Scientist: The target is a sulfurtransferase TusA family protein from Thiomicrorhabdus indica: MELEQLENQCQEHLNALGLKCPMPVIKLQQTARKLEKNAIISIDFDDPAGAKDIANWAKVNKHQIESLIDLEKGQRIYMSVLANKVTK

The starting antibody Fv is: VH: EVQLVESGGGLIQPGGSLRLSCSASEFTVGDDYMTWVRQAPGKGLEWVSIIFLSGTAYYADSVKGRFSISRDDSRNTLYLQMNSLRAEDTAVYYCAREIFTLTDYGLTSRFDIWGQGTMVTVSS VL: QSALTQPPSASGSPGQSVTISCTGTRSDGGRYNIGSWYQQHPGKAPKLIISEVNKRASGVPARFSGSKSGNRASLTVSGLQTEDEADYYCSSYDVDTQSEVFGTGTKVTVL

Backbone model:
Amino acid sequence: MELEQLENQCQEHLNALGLKCPMPVIKLQQTARKLEKNAIISIDFDDPAGAKDIANWAKVNKHQIESLIDLEKGQRIYMSVLANKVTK
Amino acid sequence: EVQLVESGGGLIQPGGSLRLSCSASEFTVGDDYMTWVRQAPGKGLEWVSIIFLSGTAYYADSVKGRFSISRDDSRNTLYLQMNSLRAEDTAVYYCAREIFTLTDYGLTSRFDIWGQGTMVTVSS
Amino acid sequence: QSALTQPPSASGSPGQSVTISCTGTRSDGGRYNIGSWYQQHPGKAPKLIISEVNKRASGVPARFSGSKSGNRASLTVSGLQTEDEADYYCSSYDVDTQSEVFGTGTKVTVL
Repeated sequence: MELEQLENQCQEHLNALGLKCPMPVIKLQQTARKLEKNAIISIDFDDPAGAKDIANWAKVNKHQIESLIDLEKGQRIYMSVLANKVTK
Repeated sequence: EVQLVESGGGLIQPGGSLRLSCSASEFTVGDDYMTWVRQAPGKGLEWVSIIFLSGTAYYADSVKGRFSISRDDSRNTLYLQMNSLRAEDTAVYYCAREIFTLTDYGLTSRFDIWGQGTMVTVSS
Repeated sequence: QSALTQPPSASGSPGQSVTISCTGTRSDGGRYNIGSWYQQHPGKAPKLIISEVNKRASGVPARFSGSKSGNRASLTVSGLQTEDEADYYCSSYDVDTQSEVFGTGTKVTVL
């Protein structure tokens, strides 16, 4: 999915800049539980371990990472709720 | 029933090494944040280490550089590798599942499942 | 190593109430978010009693309650029974250091 489409379809945007792990994952987890399958959610974070922590959490919970973008400060992930049907 | 069972404790001399195991049943270790907590005889609880879903680990200052937490998803088992053991490491070692919740009060955590512990004695 | 401060002991007769305080200040002067309490009987593993400041864990009797006021968390055991004689610990996760901090522990004695 193209970035412009992700931005337009994003239902929830979370700000976790300045927050350390596990906070970005916990914010995602609580928000994703309220959303339907295929909903687009994004999060900004700057903990160096954040991307890996989010990616592993998404894998375990069957969410699909759609995009990872470098920001001036930190990174942004777009993901689709429960959209990762098979990893193999 | 969800259970955690520790093993691998024993008597060891100072400077020695031990590896503790924590086997989980009815849940997957890799799906949760997992933690080691210890308790010296007659003393209170002391946090030792946590492993995140990413595999990133954090340690108490008292064990940093000497202890290593890890997991083996194929065996559904959490490990604590303890090197350069000291007398002050003598304790019962518990593994626990840690759950985080963001509340109106802020981020909270809890250990909802504990093993029964394995005793490590470091004595010459 | 940092610890949350609890009274070393508390006691009451059966049917009375006991309240245990838990406080701590971080090295930066901030407050811990003290959200969990554990009960430990001799020779046993700790058991979760309270989470999220004031929510009882599954199977915990209604006589256990948690609260928070400022930087003080409290566990109250009302209608004290003999099986409530145990050690009690509070805890807080410190996200700045990615570490857990336990309280010093309180031995509750039922007279």

Where do they meet?

Colleague: At the target's loop from Lys20 to Pro22 and the helical stretches from Met23 to Arg33 and Ala49 to Asn61. Numbering is sequential along each chain, including VH and VL. All structures and binding effects here are predicted rather than measured. Each mutant is compared with the parent sequence, meaning the best design so far.

Scientist: What does serine in place of VH Thr56 do?

Colleague: Computed binding goes up, and this becomes the parent sequence. Either residue only grazes target Ala49 from CDR-H2. New hydrogen bonds appear elsewhere: VH Tyr33 to target Asp53, and backbone-mediated ones from VH Leu53 to target Asp53 and Asn56. Losing a methyl group may let the loop settle against that helix.

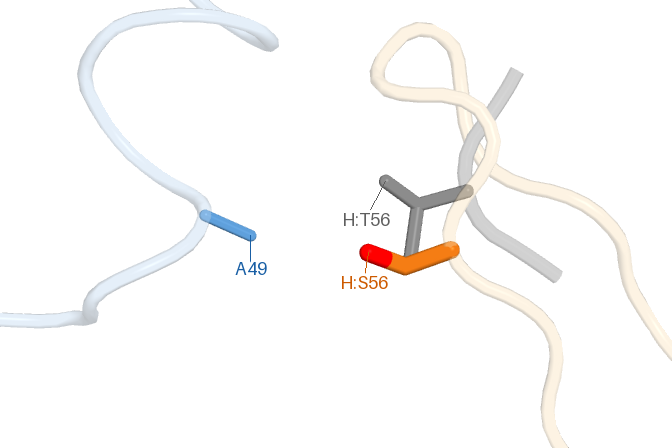
Serine in place of VH Thr56 near target Ala49, with the old side chain gray, the new one orange and target residues blue. Throughout, dashed lines are the polar contacts of just the one model drawn; the description keeps to bonds found in a majority of the models.

Scientist: And asparagine in place of VH Ser54?

Colleague: Computed binding goes down sharply. Serine lies against target Lys52 and Asp53, with backbone hydrogen bonds to both, while the mutant has no reliable pose. Such a close approach may leave little room for an amide.

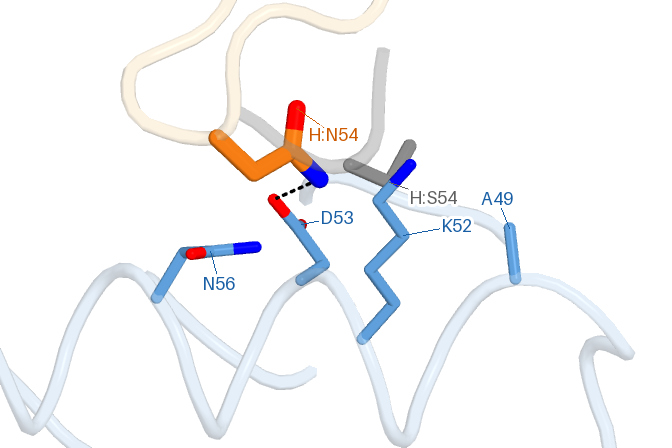
Asparagine in place of VH Ser54, with target Ala49, Lys52, Asp53 and Asn56.

Scientist: What about glycine in place of VH Phe52?

Colleague: It sends computed binding far down. The phenyl ring covers target Cys21 and Pro22, and without it the complex cannot be placed with confidence. Aromatic rings stack well on proline, so glycine probably removes an anchor.

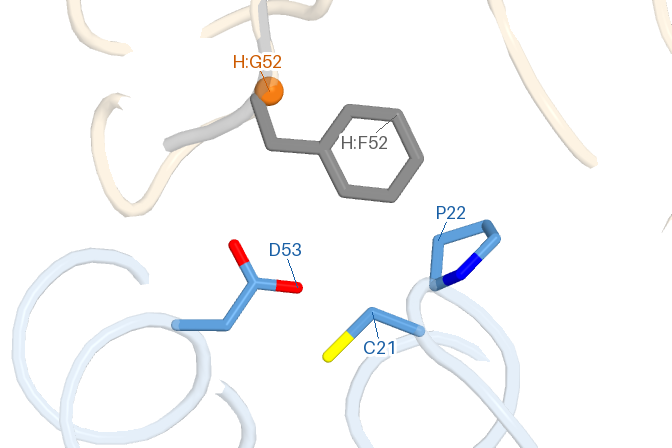
Glycine in place of VH Phe52, overlaid on the parent's pose, with target Cys21, Pro22 and Asp53.

Scientist: Suppose we put valine in place of VH Leu53?

Colleague: Computed binding goes down, so leucine stays. Valine still meets target Trp57 and adds Val60, but the backbone hydrogen bonds to target Asp53 and Asn56 disappear. VH Ser54 rearranges its bonds and leaves target Lys52, while VH Tyr33 trades its bond to target Asp53 for contact with Ile26. The shorter, beta-branched side chain may seat the loop less well.

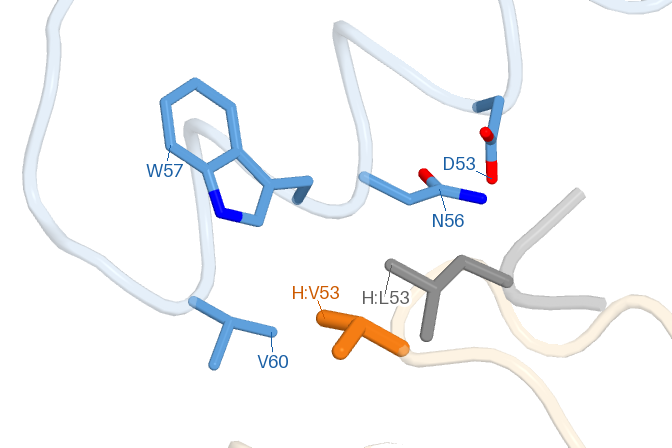
Valine in place of VH Leu53, with target Asp53, Asn56, Trp57 and Val60.

Scientist: How about arginine in place of VH Phe100, with valine in place of VL Gln98?

Colleague: Down goes computed binding, by a wide margin, and the pose becomes uncertain. In the parent, VH Phe100 rests on target Pro22 and Ile26, while VL Gln98 touches target Lys20 and hydrogen-bonds to the Cys21 backbone. Arginine brings charge to a nonpolar patch, and valine's side chain cannot hydrogen-bond. Either could be responsible.

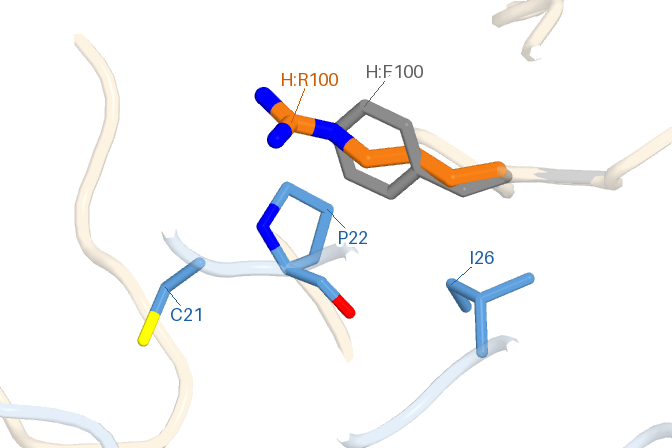
Arginine in place of VH Phe100, overlaid on the parent's pose, with target Cys21, Pro22 and Ile26.

Scientist: What happens with glutamine in place of VH Ser54?

Colleague: Computed binding goes down steeply. No dependable pose replaces serine's close fit against target Lys52 and Asp53. A longer, more flexible amide apparently fits no better than asparagine.

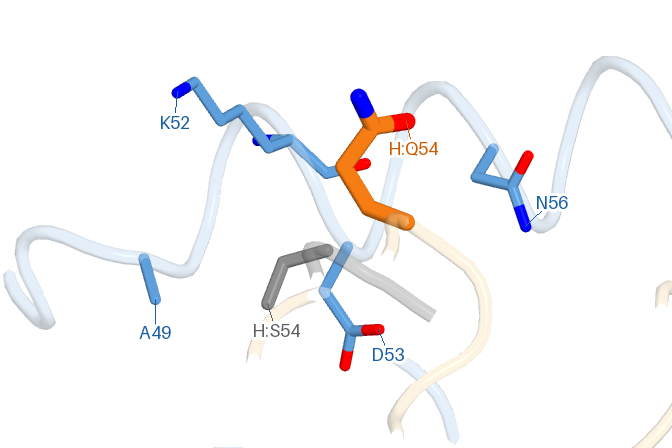
Glutamine in place of VH Ser54, with target Ala49, Lys52, Asp53 and Asn56.

Scientist: And isoleucine in place of both VH Asp31 and VH Arg110?

Colleague: The pair takes computed binding down and is dropped. VH position 31, in CDR-H1, touches target Val60 with either side chain, and VH position 110, in CDR-H3, has no lasting target contact either way. The contacts don't explain the loss.

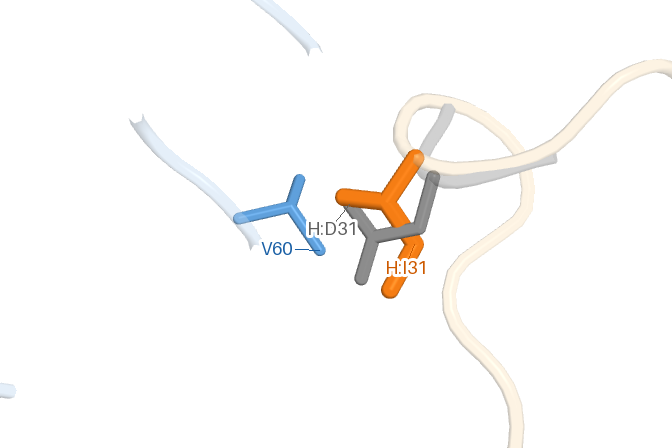
Isoleucine in place of VH Asp31, with target Val60.

Scientist: What does glutamate in place of VH Ser54 give?

Colleague: Computed binding goes a long way down, with no trustworthy pose. Serine's neighbors are target Lys52, which might attract glutamate, and Asp53, which would repel it. Since the neutral amides also fare badly, size is the likelier shared cause.

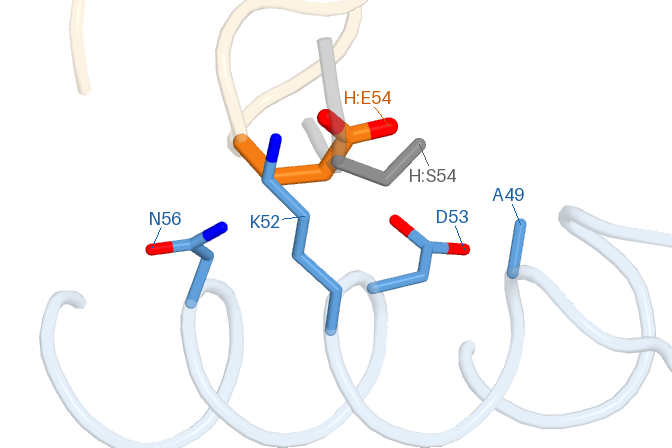
Glutamate in place of VH Ser54, with target Ala49, Lys52, Asp53 and Asn56.

Scientist: Take tryptophan in place of VH Phe52, plus histidine in place of VH Ser54.

Colleague: Computed binding goes down heavily, and the parent sequence stands. With the pose unresolved, neither the packing on target Cys21 and Pro22 nor the bonds to Lys52 and Asp53 can be confirmed. Histidine's bulk could be enough, so this says little about tryptophan alone.

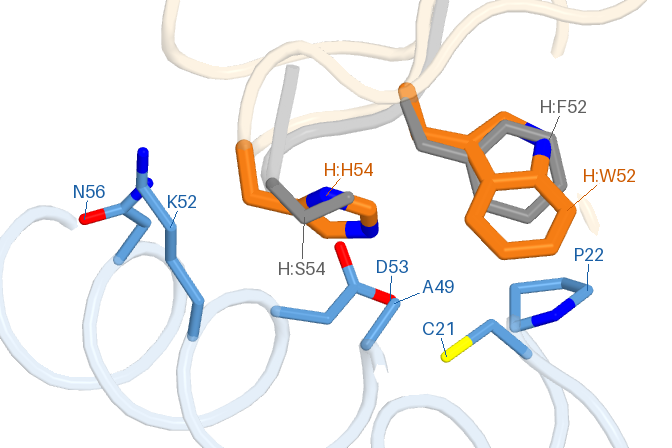
Tryptophan in place of VH Phe52 and histidine in place of VH Ser54, overlaid on the parent's pose, with target Cys21, Pro22, Ala49, Lys52, Asp53 and Asn56.

Scientist: What about tyrosine in place of VH Val29, with phenylalanine in place of VH Leu53?

Colleague: Computed binding goes up, and both enter the parent sequence. Phenylalanine keeps leucine's backbone hydrogen bonds and extends its packing from target Trp57 to Asp53 and Asn56, plausibly because a flat ring covers more of the helix. Tyrosine brushes target Asn61, where valine had no stable contact. VH Gly30 gains a backbone hydrogen bond to target Asn61, and VH Asp31 leaves target Val60 for Gln29 and a salt bridge with Arg33. VH Tyr33 loses its bond to target Asp53. The credit cannot be divided between the mutations.

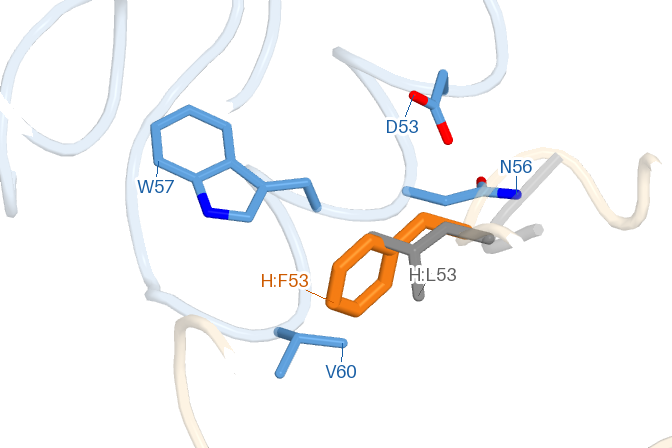
Phenylalanine in place of VH Leu53, with target Asp53, Asn56, Trp57 and Val60.

Scientist: And leucine in place of VH Phe52, with glycine in place of VH Leu102?

Colleague: That drives computed binding far down. The new leucine still touches target Cys21 and Pro22, though it lacks a ring to stack. Glycine keeps the backbone hydrogen bond to target Gln30 but gives up the packing on Met23. Reduced nonpolar coverage at either spot could explain it.

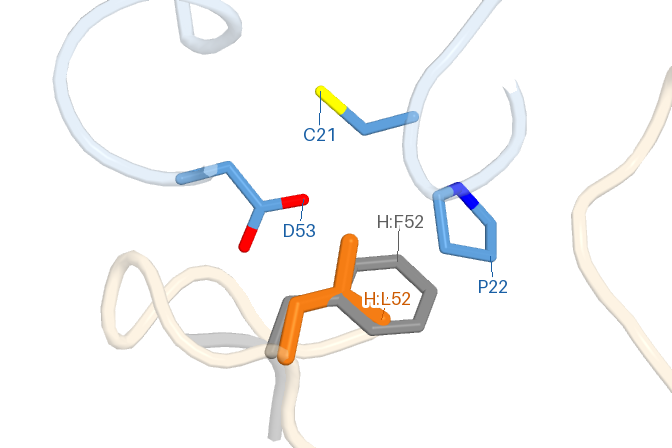
Leucine in place of VH Phe52, with target Cys21, Pro22 and Asp53.

Scientist: How does leucine in place of VH Thr108 fare?

Colleague: Computed binding goes down, so threonine stays. Neither residue holds a contact with the target from this CDR-H3 position, and VH Leu102 even gains one with target Lys27. The interface offers no clear reason.

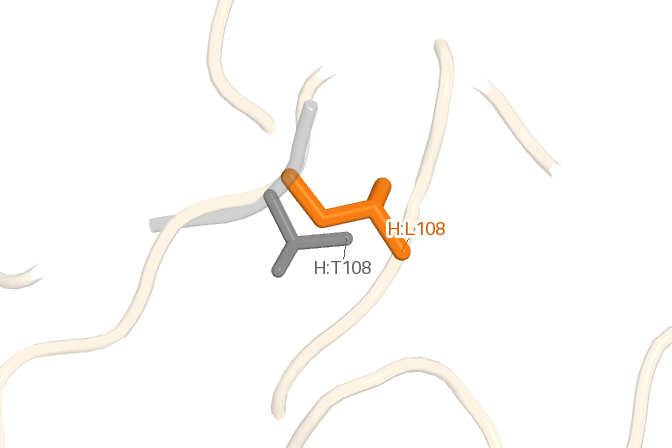
Leucine in place of VH Thr108, with no target residue close enough to draw.

Scientist: And glycine in place of VL Asp94?

Colleague: Computed binding is essentially unchanged, and the parent sequence is kept. This CDR-L3 position makes no persistent target contact with either residue.

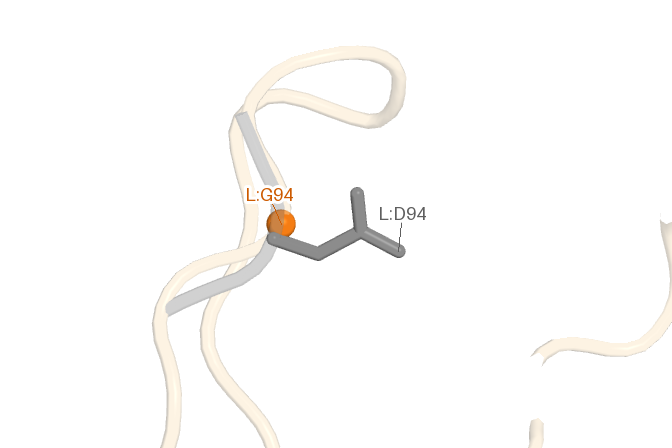
Glycine in place of VL Asp94, with no target residue close enough to draw.

Scientist: What about isoleucine in place of VH Tyr33, with glutamate in place of VH Leu107?

Colleague: Computed binding goes down greatly. Isoleucine loses tyrosine's hold on target Pro22 and Ile26, while glutamate keeps target Met23 but loses Ile26. The pose shifts: VH Phe53 reaches target Ile26 and Gln29, and VH Ser56 bonds to target Asp53, but VH Gly30, Asp31 and Phe52 each lose a contact. Removing a ring and adding charge may both hurt on this nonpolar patch.

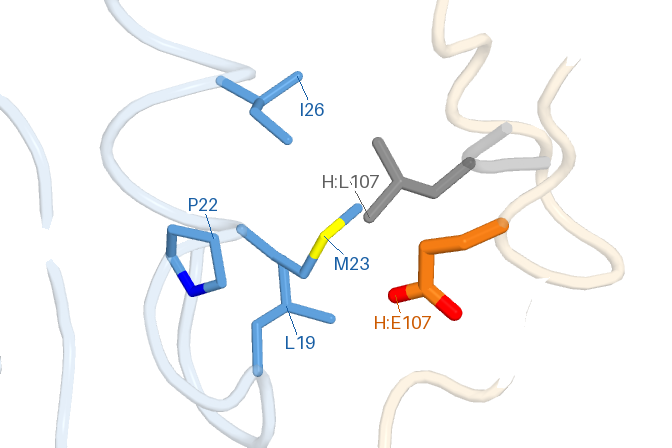
Glutamate in place of VH Leu107, with target Leu19, Pro22, Met23 and Ile26.

Scientist: Suppose we put histidine in place of VH Phe52 and leucine in place of VH Phe53?

Colleague: There computed binding goes down markedly. The more polar histidine keeps target Pro22 but loses Cys21. Leucine retains target Trp57 and the backbone bond to Asn56, but loses Asp53 and the packing on Asn56. VH Gly30 also loses its bond to target Asn61. Both mutations thin the interface, and either may matter.

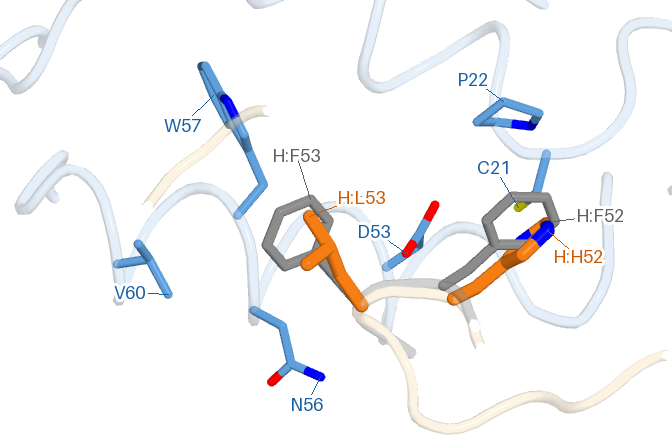
Histidine in place of VH Phe52 and leucine in place of VH Phe53, with target Cys21, Pro22, Asp53, Asn56, Trp57 and Val60.

Scientist: And aspartate in place of VH Met34, with glycine in place of VL Asp94?

Colleague: Computed binding goes up, and both are carried forward. Neither position steadily touches the target, before or after. The VL mutation alone made no real difference, which points to VH Asp34, by itself or in combination. Contacts don't explain the gain, and this CDR-H1 position usually faces the antibody's core, where a charge could impair folding.

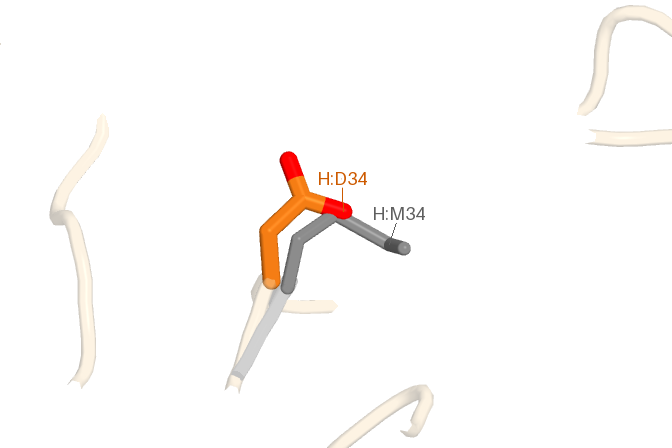
Aspartate in place of VH Met34, with no target residue close enough to draw.

Scientist: Which design comes out best overall?

Colleague: That one, carrying VH Tyr29, Asp34, Phe53 and Ser56, plus VL Gly94. Its computed binding is far above the start's, and its interface is confidently predicted. Its sequence is: VH: EVQLVESGGGLIQPGGSLRLSCSASEFTYGDDYDTWVRQAPGKGLEWVSIIFFSGSAYYADSVKGRFSISRDDSRNTLYLQMNSLRAEDTAVYYCAREIFTLTDYGLTSRFDIWGQGTMVTVSS VL: QSALTQPPSASGSPGQSVTISCTGTRSDGGRYNIGSWYQQHPGKAPKLIISEVNKRASGVPARFSGSKSGNRASLTVSGLQTEDEADYYCSSYGVDTQSEVFGTGTKVTVL

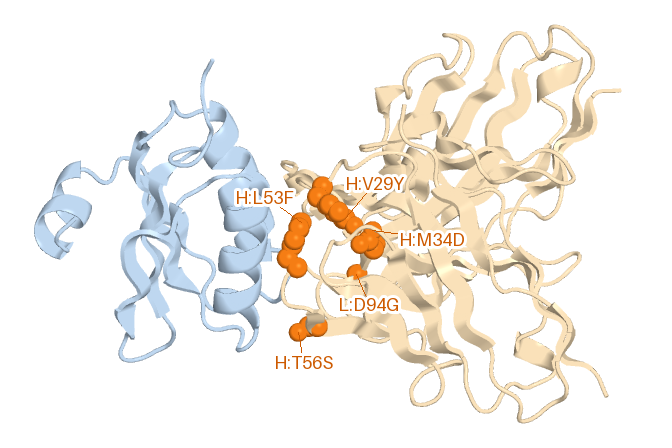
The final complex, with the target pale blue, the binder pale orange and side chains that differ from the start as orange spheres.

Scientist: So what does this target want from a binder?

Colleague: The predictions favor aromatic and nonpolar cover over target Cys21, Pro22, Met23 and Ile26, supplied by VH Tyr33, Phe52, Phe100, Leu102 and Leu107, and VL Tyr93. Against the target helix bearing Lys52, Asp53, Asn56 and Trp57, they favor a broad hydrophobic side chain at VH 53 and small serines at VH 54 and 56. Polar contacts line the rim: VH Asp31 with target Arg33, Trp57 and Asn61, and VL Asp96 and Gln98 with target Lys20 and Cys21.

They argue most directly against enlarging VH Ser54, stripping the ring from VH Phe52 or putting valine at VH 53. Charge on the nonpolar patch also looks worth avoiding, though that evidence comes only from paired mutations.